# A helical minibinder at the surface of an acyltransferase

One lysine of the target, set in a loop between a tryptophan and a phenylalanine, met both helices of the binder, offering its charge to one and its backbone to the other. It belonged to a phospholipid/glycerol acyltransferase domain-containing protein from unclassified Elusimicrobiota.

The target sequence: MLRVFRFLFLSAIKILGRIFYRFDFEWVGTPPQRPFERIRLNILLNHTSLLEPVVLSLLPFSYLWKTAGEAAFPAADITMNRSVAGTLYAALAPHPISISRRRDHTWRKFLELASGGALIFMTPEGRMKRLNGLDKHGKLMTVRRGVAEVLREIDDGDMLVMHSGGLHHVLAPGWKFPRLFKEIRFRFELLPIVGYKRFLDANRSGFEERVIADLEERRDRHCFSPATREAVELQAA

The starting minibinder, 68 residues long: GLSEEEIEEIKAEIDEIMDELLEEIDELEDEIEKAYEEDDPDAYAESHAYMMSVLFYQFLQFLYILLS

Folding the sequences together gives this model.
Amino acid sequence: MLRVFRFLFLSAIKILGRIFYRFDFEWVGTPPQRPFERIRLNILLNHTSLLEPVVLSLLPFSYLWKTAGEAAFPAADITMNRSVAGTLYAALAPHPISISRRRDHTWRKFLELASGGALIFMTPEGRMKRLNGLDKHGKLMTVRRGVAEVLREIDDGDMLVMHSGGLHHVLAPGWKFPRLFKEIRFRFELLPIVGYKRFLDANRSGFEERVIADLEERRDRHCFSPATREAVELQAA
Amino acid sequence: GLSEEEIEEIKAEIDEIMDELLEEIDELEDEIEKAYEEDDPDAYAESHAYMMSVLFYQFLQFLYILLS
Repeated sequence: MLRVFRFLFLSAIKILGRIFYRFDFEWVGTPPQRPFERIRLNILLNHTSLLEPVVLSLLPFSYLWKTAGEAAFPAADITMNRSVAGTLYAALAPHPISISRRRDHTWRKFLELASGGALIFMTPEGRMKRLNGLDKHGKLMTVRRGVAEVLREIDDGDMLVMHSGGLHHVLAPGWKFPRLFKEIRFRFELLPIVGYKRFLDANRSGFEERVIADLEERRDRHCFSPATREAVELQAA
Repeated sequence: GLSEEEIEEIKAEIDEIMDELLEEIDELEDEIEKAYEEDDPDAYAESHAYMMSVLFYQFLQFLYILLS
């Protein structure tokens, strides 16, 4: 029953995203024939907007069904204590793992879900990029090291890296409702996790720093901002 | 089906929920940065809760638009 509700929820976003928007999508490199079959970890990079969940429109329904049944639903104490966010999260994830601000067993429980086969979704930057290219406090949009800890726990399958092309033209910071019928750009990159960990030498010190640097490099190489493209096109005239 | 009055009541309720959720999302972003500044390893899991809240907000946006 709950899996069906989650699936319908995700499917509604997929369908409505396809109705309201046009997608400019490309794979980075050449994906296998069935690119969504082996995914264990999904990350979104270049987070610019509250509209970025529209990326679900690019995922097949079979993957949304898998997500509805297999995704981990961690919840921070601060989220669960909020009246709206906590209520909505409890409705979709009635047994969430509460995560404390302090180091405790809750983070270990989350890592155990990752090692046990749960499907993991992360936004490793942990905040939203503002129009000036920085976060709300004027700091750089760094990738955070928690993604490396999750990677250590996963010994099979693929990491799907979803590169946002930027959505400030659709739903800028401070706007309540998006503009409709705009072009939205994403690029997907599929990285086999065992090979990725070997490439970055996961068994030696400094793995977390190497993951951060590599993911930031990939983000900066593949991210696309419609506002930047428009400015370049205007200047090139 | 739903009456026009029932639809407007639902839209008003969604609008109020969206306002509160938007404030909560903004506060979660602050709490995540604070957790990173304190070198709290759970900061990343808090980012997941932020992401799910953003997903819920987008659902409410679309629902409101459809009822309009």

That lysine was Lys176. The binder's first helix presented acidic side chains to it and to other basic target residues, including Arg130, Lys136 and Arg144. The second helix laid mostly aromatic and aliphatic side chains along a hydrophobic surface.

All structures and binding effects were computed, not measured. Each round made one or more replacements in the parent sequence, the best design up to that point.

## The basic loop and the middle of the interface

Round 1 combined Glu29→Tyr, Glu38→Met and Glu46→Asp, and predicted binding was greatly reduced. Glu29, in the first helix, had made a salt bridge with target Arg130 and a hydrogen bond to the Met128 backbone. Tyrosine rested against the same loop but made neither. Binder positions 38 and 46 had little or no target contact before or after, though that did not clear them of blame.

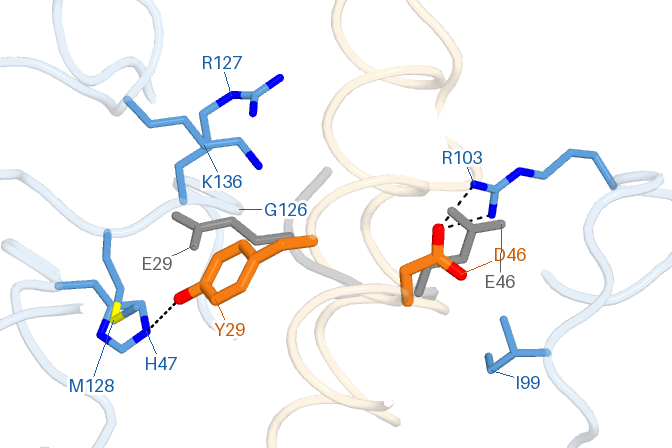
Glu29→Tyr and Glu46→Asp near target Ile99, Arg127 and Met128, with old side chains in gray, new ones in orange and target residues in blue. Each close-up shows one of several predicted models, with close polar atoms joined by dashes; a bond that most other predictions lack is treated as absent in the text.

In round 2, Glu29→Tyr alone was predicted to be harmful. This time the hydrogen bond to target Met128 survived, but the Arg130 salt bridge went again, as did binder Asp26's bonds to target Lys136. Lost charge pairing was the likely cost. The milder decline suggested that the other replacements had added to the damage in round 1.

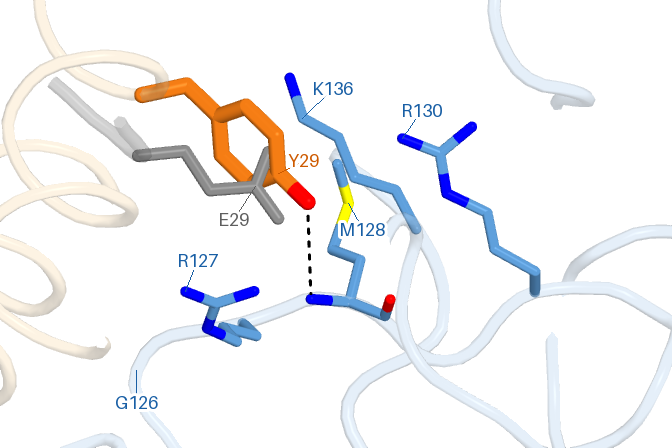
Glu29→Tyr beside target Met128, Arg130 and Lys136.

Round 3 brought Asp42→Val, His48→Tyr and Gln58→Tyr into the second helix, and the result was inferior by the score. Valine gained contacts around target Ile99, and Tyr48 reached target Phe73 and Phe121. Tyr58 left the glutamine's site by target Pro53 for the Lys176 loop, and the whole binder shifted. The ring may have been too large for that site, but its effect was not isolated.

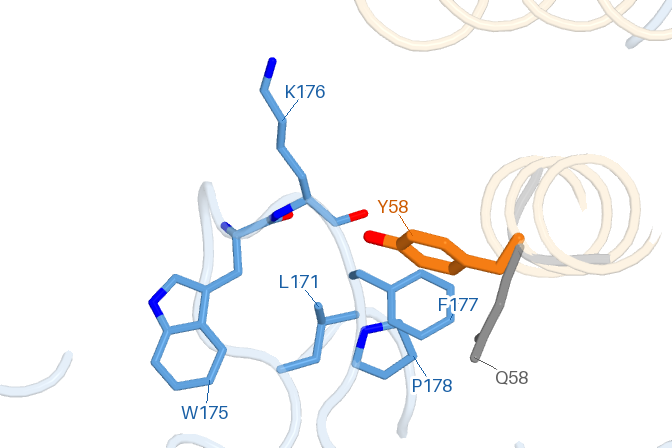
Gln58→Tyr near target Leu171, Lys176, Phe177 and Pro178, with the old binder laid onto the new pose.

Asp30→Leu, in round 4, reduced predicted binding. The aspartate had paired with target Lys136 and hydrogen-bonded to His137, whereas leucine only grazed the lysine. Binder Asp26 also lost its hold on that lysine. A hydrocarbon side chain apparently had little to offer this polar loop.

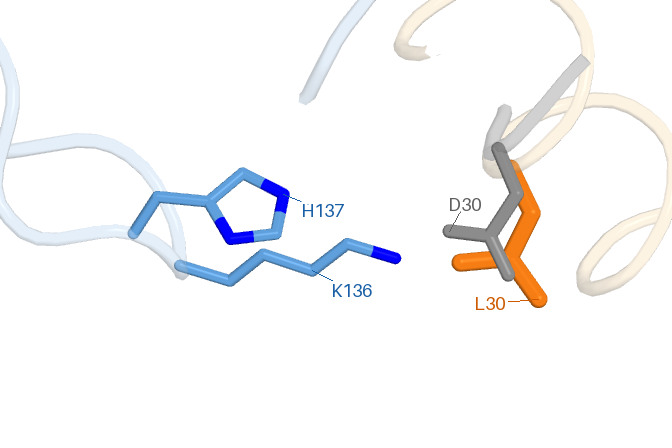
Asp30→Leu beside target Lys136 and His137.

Round 5 moved one helical turn back to Asp26→Gly, which was predicted to be harmful. Both the salt bridge and the backbone hydrogen bond to target Lys136 disappeared. Glycine's flexibility may also have weakened the helix that held the neighboring acids in place.

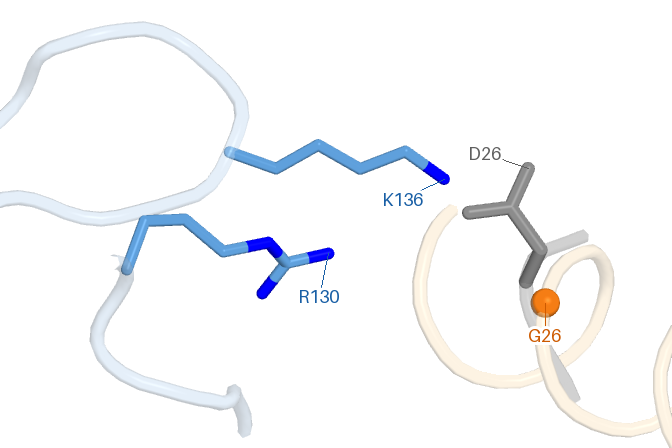
Asp26→Gly near target Arg130 and Lys136.

With Leu21→Ala, Glu31→Pro and Phe59→Tyr, round 6 was inferior by the score. Alanine fell short of target Val84, and proline gave up a salt bridge with target Arg101. Tyrosine kept the old ring's contact with target Phe9 and added Ile13. Proline, lacking the amide hydrogen that a helix needs, was a plausible culprit, though the three effects could not be separated.

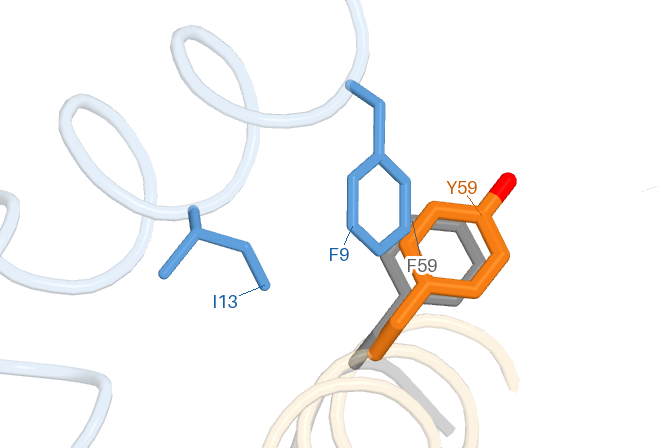
Phe59→Tyr against target Phe9 and Ile13.

## The aromatic pocket and its surroundings

Round 7 paired His48→Tyr with Met51→Leu and left predicted binding essentially unchanged. Histidine had touched target Pro74; tyrosine also reached Phe73, Phe110 and Phe121 and hydrogen-bonded to the Phe121 backbone. Leucine kept methionine's contacts along target Phe121, Met122 and Thr123. The contacts did not explain why a fuller pocket brought no gain. The starting design remained the parent sequence.

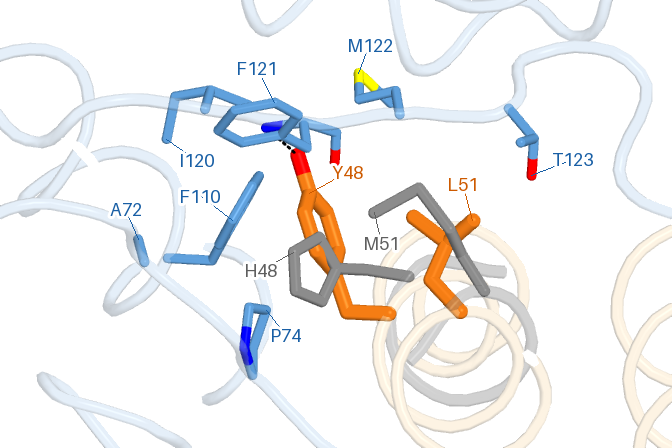
His48→Tyr and Met51→Leu among target Pro74, Phe110, Phe121 and Met122.

Round 8 joined Tyr36→Phe to His48→Tyr, and predicted binding improved. Tyr48 made the same aromatic contacts and backbone hydrogen bond as in round 7. Phe36 lay against target Arg144 as its predecessor had, while binder Tyr44 gained a hydrogen bond to the backbone of target Gly146. Filling the pocket was an attractive explanation, but His48→Tyr had fared differently with different partners, so the credit belonged to the pair. Both replacements entered the parent sequence.

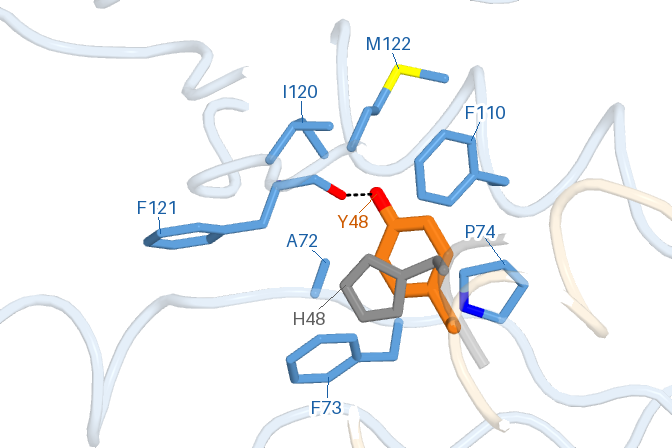
His48→Tyr among target Phe73, Pro74, Phe110 and Phe121.

Glu24→Gln, Glu29→Leu and Gln58→Gly, together in round 9, were predicted to be very harmful. Gln24 stayed against target Arg82. Leu29 lost the bonds to target Arg130 and Met128, echoing the earlier trouble at this position. Gly58 vacated the surface formed by target Leu51, Pro53 and Val54. Simultaneous losses on both helices might have explained the size of the drop.

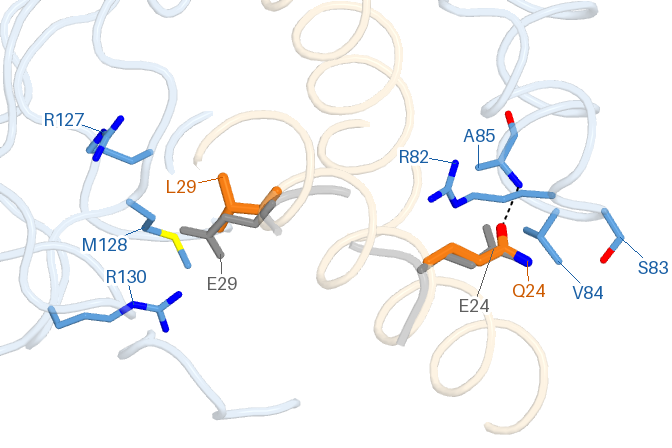
Glu29→Leu and Glu24→Gln with target Arg82, Ala85, Met128 and Arg130.

## The hydrophobic surface under the second helix

Round 10 tried Gln58→Thr, which was superior by the score. Glutamine had hydrogen-bonded to the backbone of target Val54; threonine bonded to that of Leu50 and stayed against Pro53. Nearby, binder Phe59 gained contact with target Ile13, and binder Phe62 with target Val54. A compact side chain that could still form a hydrogen bond may have let the helix settle more snugly. Thr58 was carried forward.

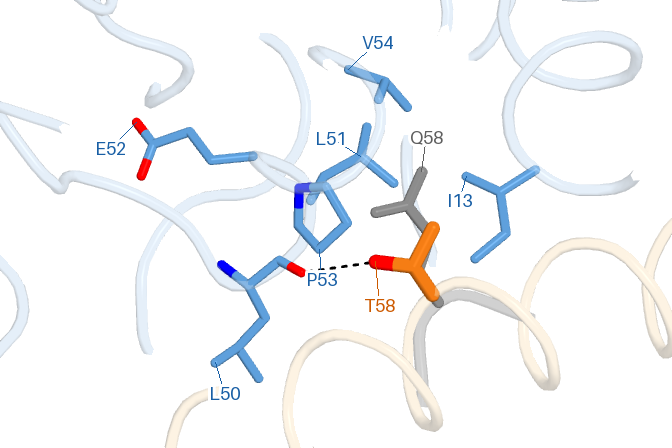
Gln58→Thr beside target Leu50, Pro53 and Val54.

In round 11, Asp15→Glu and Met52→Leu were predicted to be harmless. The longer acid preserved the salt bridge with target Lys176. Leucine kept contact with target Tyr89 and exchanged Leu92 for Phe73. Each replacement retained the chemistry of its position, which probably explained the tolerance, and neither was kept.

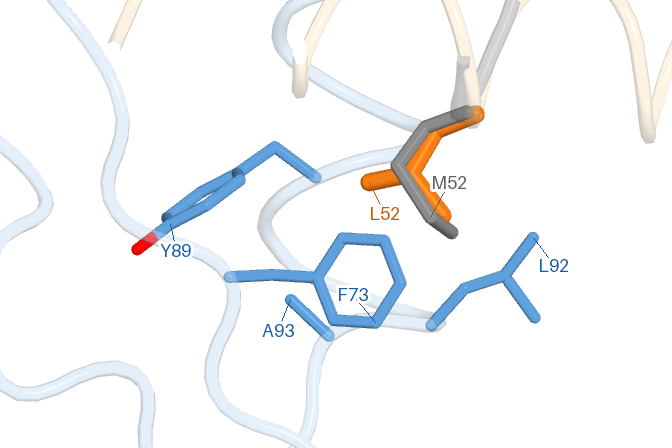
Met52→Leu near target Phe73, Tyr89 and Leu92.

Phe62→Val followed in round 12, and predicted binding was sharply reduced. The ring had nestled among target Leu16, Gly17, Phe20, Tyr21, Leu51 and Val54, of which valine reached only Leu16. Binder Leu55 and Phe56 lost contacts too. Hydrophobic character alone seemed insufficient here without the bulk to span the pocket.

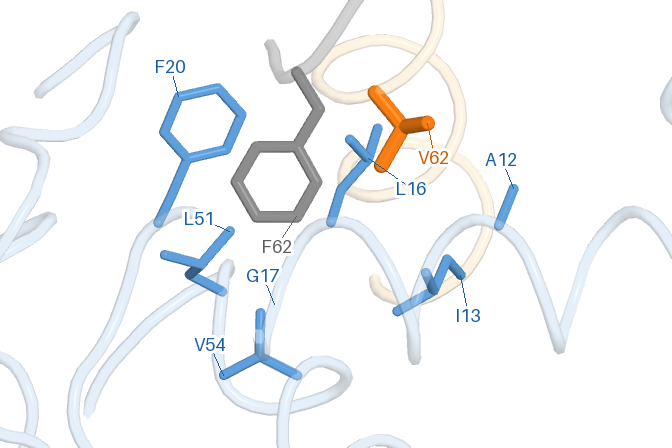
Phe62→Val among target Leu16, Gly17, Phe20 and Val54.

Round 13, Met52→Pro, was inferior by the score. Methionine had touched target Tyr89 and Leu92, while proline touched Phe73 and Tyr89, just as the tolerated leucine had. Those contacts therefore could not account for the difference. Strain from a proline inside the second helix was the likelier cause.

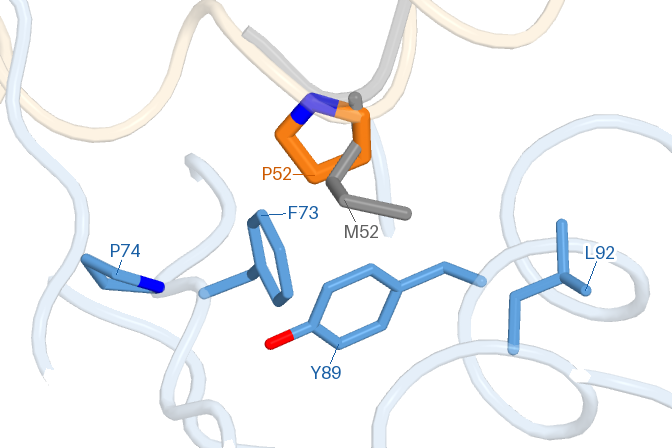
Met52→Pro near target Phe73, Pro74, Tyr89 and Leu92.

The replacement in round 14, Tyr50→Gly, was predicted to be harmful. Tyrosine had both leaned on target His47 and hydrogen-bonded to it, and glycine made no lasting contact. The cost could have come from that lost partnership, from a more flexible helix, or from both.

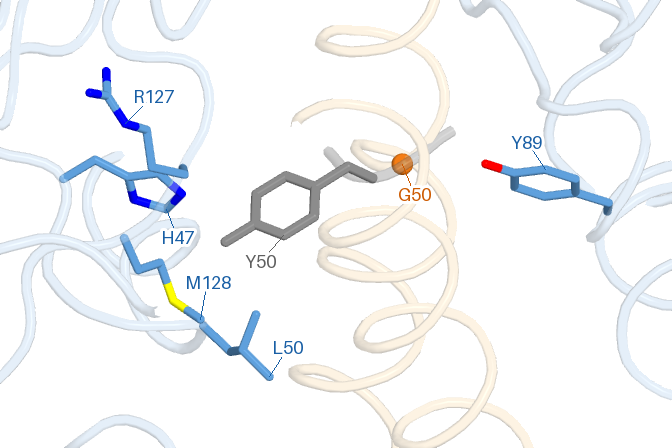
Tyr50→Gly beside target His47, Leu50 and Arg127.

## The flanks of the site and the lysine loops

Round 15 returned to the first helix with Leu22→Trp, and predicted binding was reduced. Leucine had only brushed target Leu50 and Lys176, and tryptophan merely skimmed Leu50 and Gly174. Meanwhile binder Met18 lost contact with target Lys176. The large ring seemed to disturb its surroundings without finding a pocket of its own.

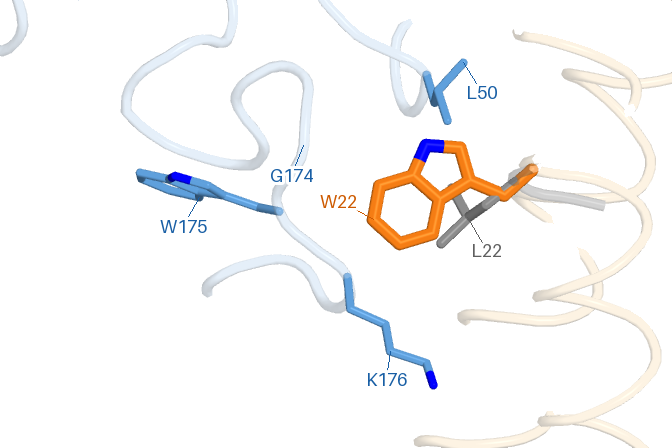
Leu22→Trp near target Leu50, Gly174, Trp175 and Lys176.

After Glu27→Ile in round 16, predicted binding was about unchanged. A salt bridge with target Arg82 vanished, and isoleucine found no regular partner. The modelled salt bridges were evidently not all equally valuable; this one may have been too exposed to water to contribute much. The parent sequence kept its glutamate.

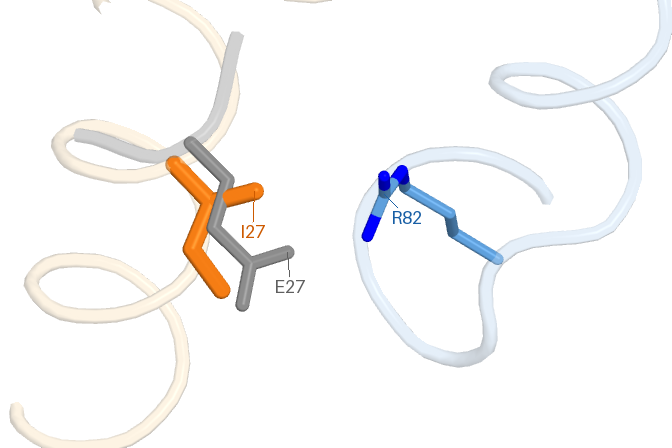
Glu27→Ile beside target Arg82.

Round 17 tested Glu29→Trp, which was far inferior by the score. Tryptophan lay against target His47, Gly126 and Arg127 but forfeited the Arg130 salt bridge and the Met128 hydrogen bond. Binder Asp26 and Asp30 also lost bonds to target Lys136 and His137, respectively. As with tyrosine, added surface apparently could not substitute for the polar network.

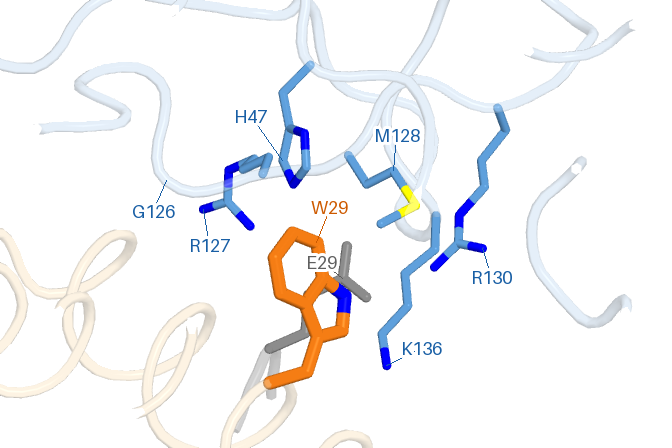
Glu29→Trp among target His47, Gly126, Arg127 and Arg130.

Round 18 combined Glu46→Ile, Gln61→Ile and Ile65→Phe, a set predicted to be helpful. Ile46 surrendered a salt bridge with target Arg101 and hardly met the target. Ile61 lost a hydrogen bond to the backbone of target Lys176 but stayed against Pro178. Phe65 retained contacts with target Phe20, Pro178 and Leu180 and added Phe177. Better hydrophobic coverage may have outweighed the polar losses, although no single replacement could be credited. All three were kept.

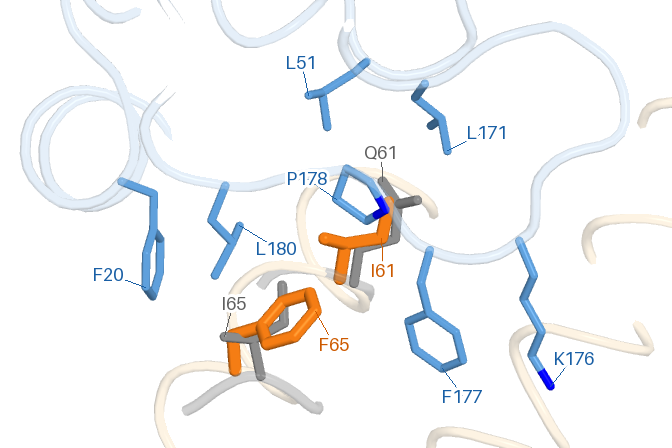
Ile65→Phe and Gln61→Ile near target Phe20, Phe177, Pro178 and Leu180.

## The whole interface

The best design came from round 18 and carried Tyr36→Phe, Glu46→Ile, His48→Tyr, Gln58→Thr, Gln61→Ile and Ile65→Phe. It was far superior to the start by the score, and its interface was predicted with confidence.

Its sequence: GLSEEEIEEIKAEIDEIMDELLEEIDELEDEIEKAFEEDDPDAYAISYAYMMSVLFYTFLIFLYFLLS

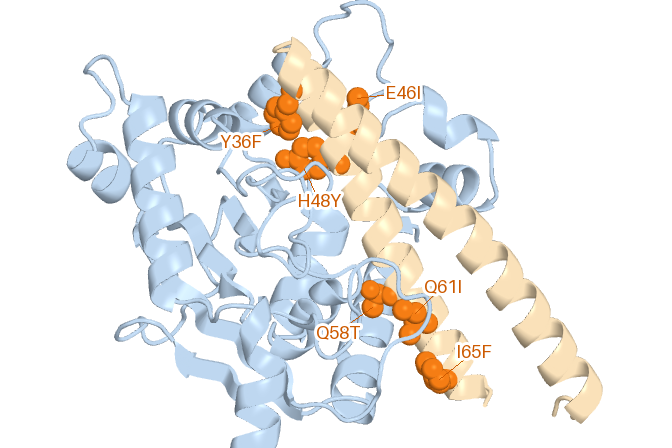
The final complex, with the target in pale blue, the binder in pale orange and side chains that differ from the start as orange spheres.

On the binder's first helix, the predictions favored acids at positions 26, 29 and 30, facing target Arg130, Lys136 and His137. The acid at binder position 27 was dispensable, and position 15 accepted a longer one.

On the second helix, they favored a large aromatic at 62, a tyrosine at 50 against target His47, and a small hydrogen-bonding threonine at 58. Methionine or leucine served at binder positions 51 and 52. Tyr48 with Phe36, and Phe65 with Ile46 and Ile61, were supported only as combinations.

The predictions argued against proline or glycine within the helices, tryptophan at binder position 22, a small side chain at 62, and hydrophobic replacements in the acidic cluster. They favored intact helices that met the target's basic loop with charge and its hydrophobic pockets with side chains sized to fit.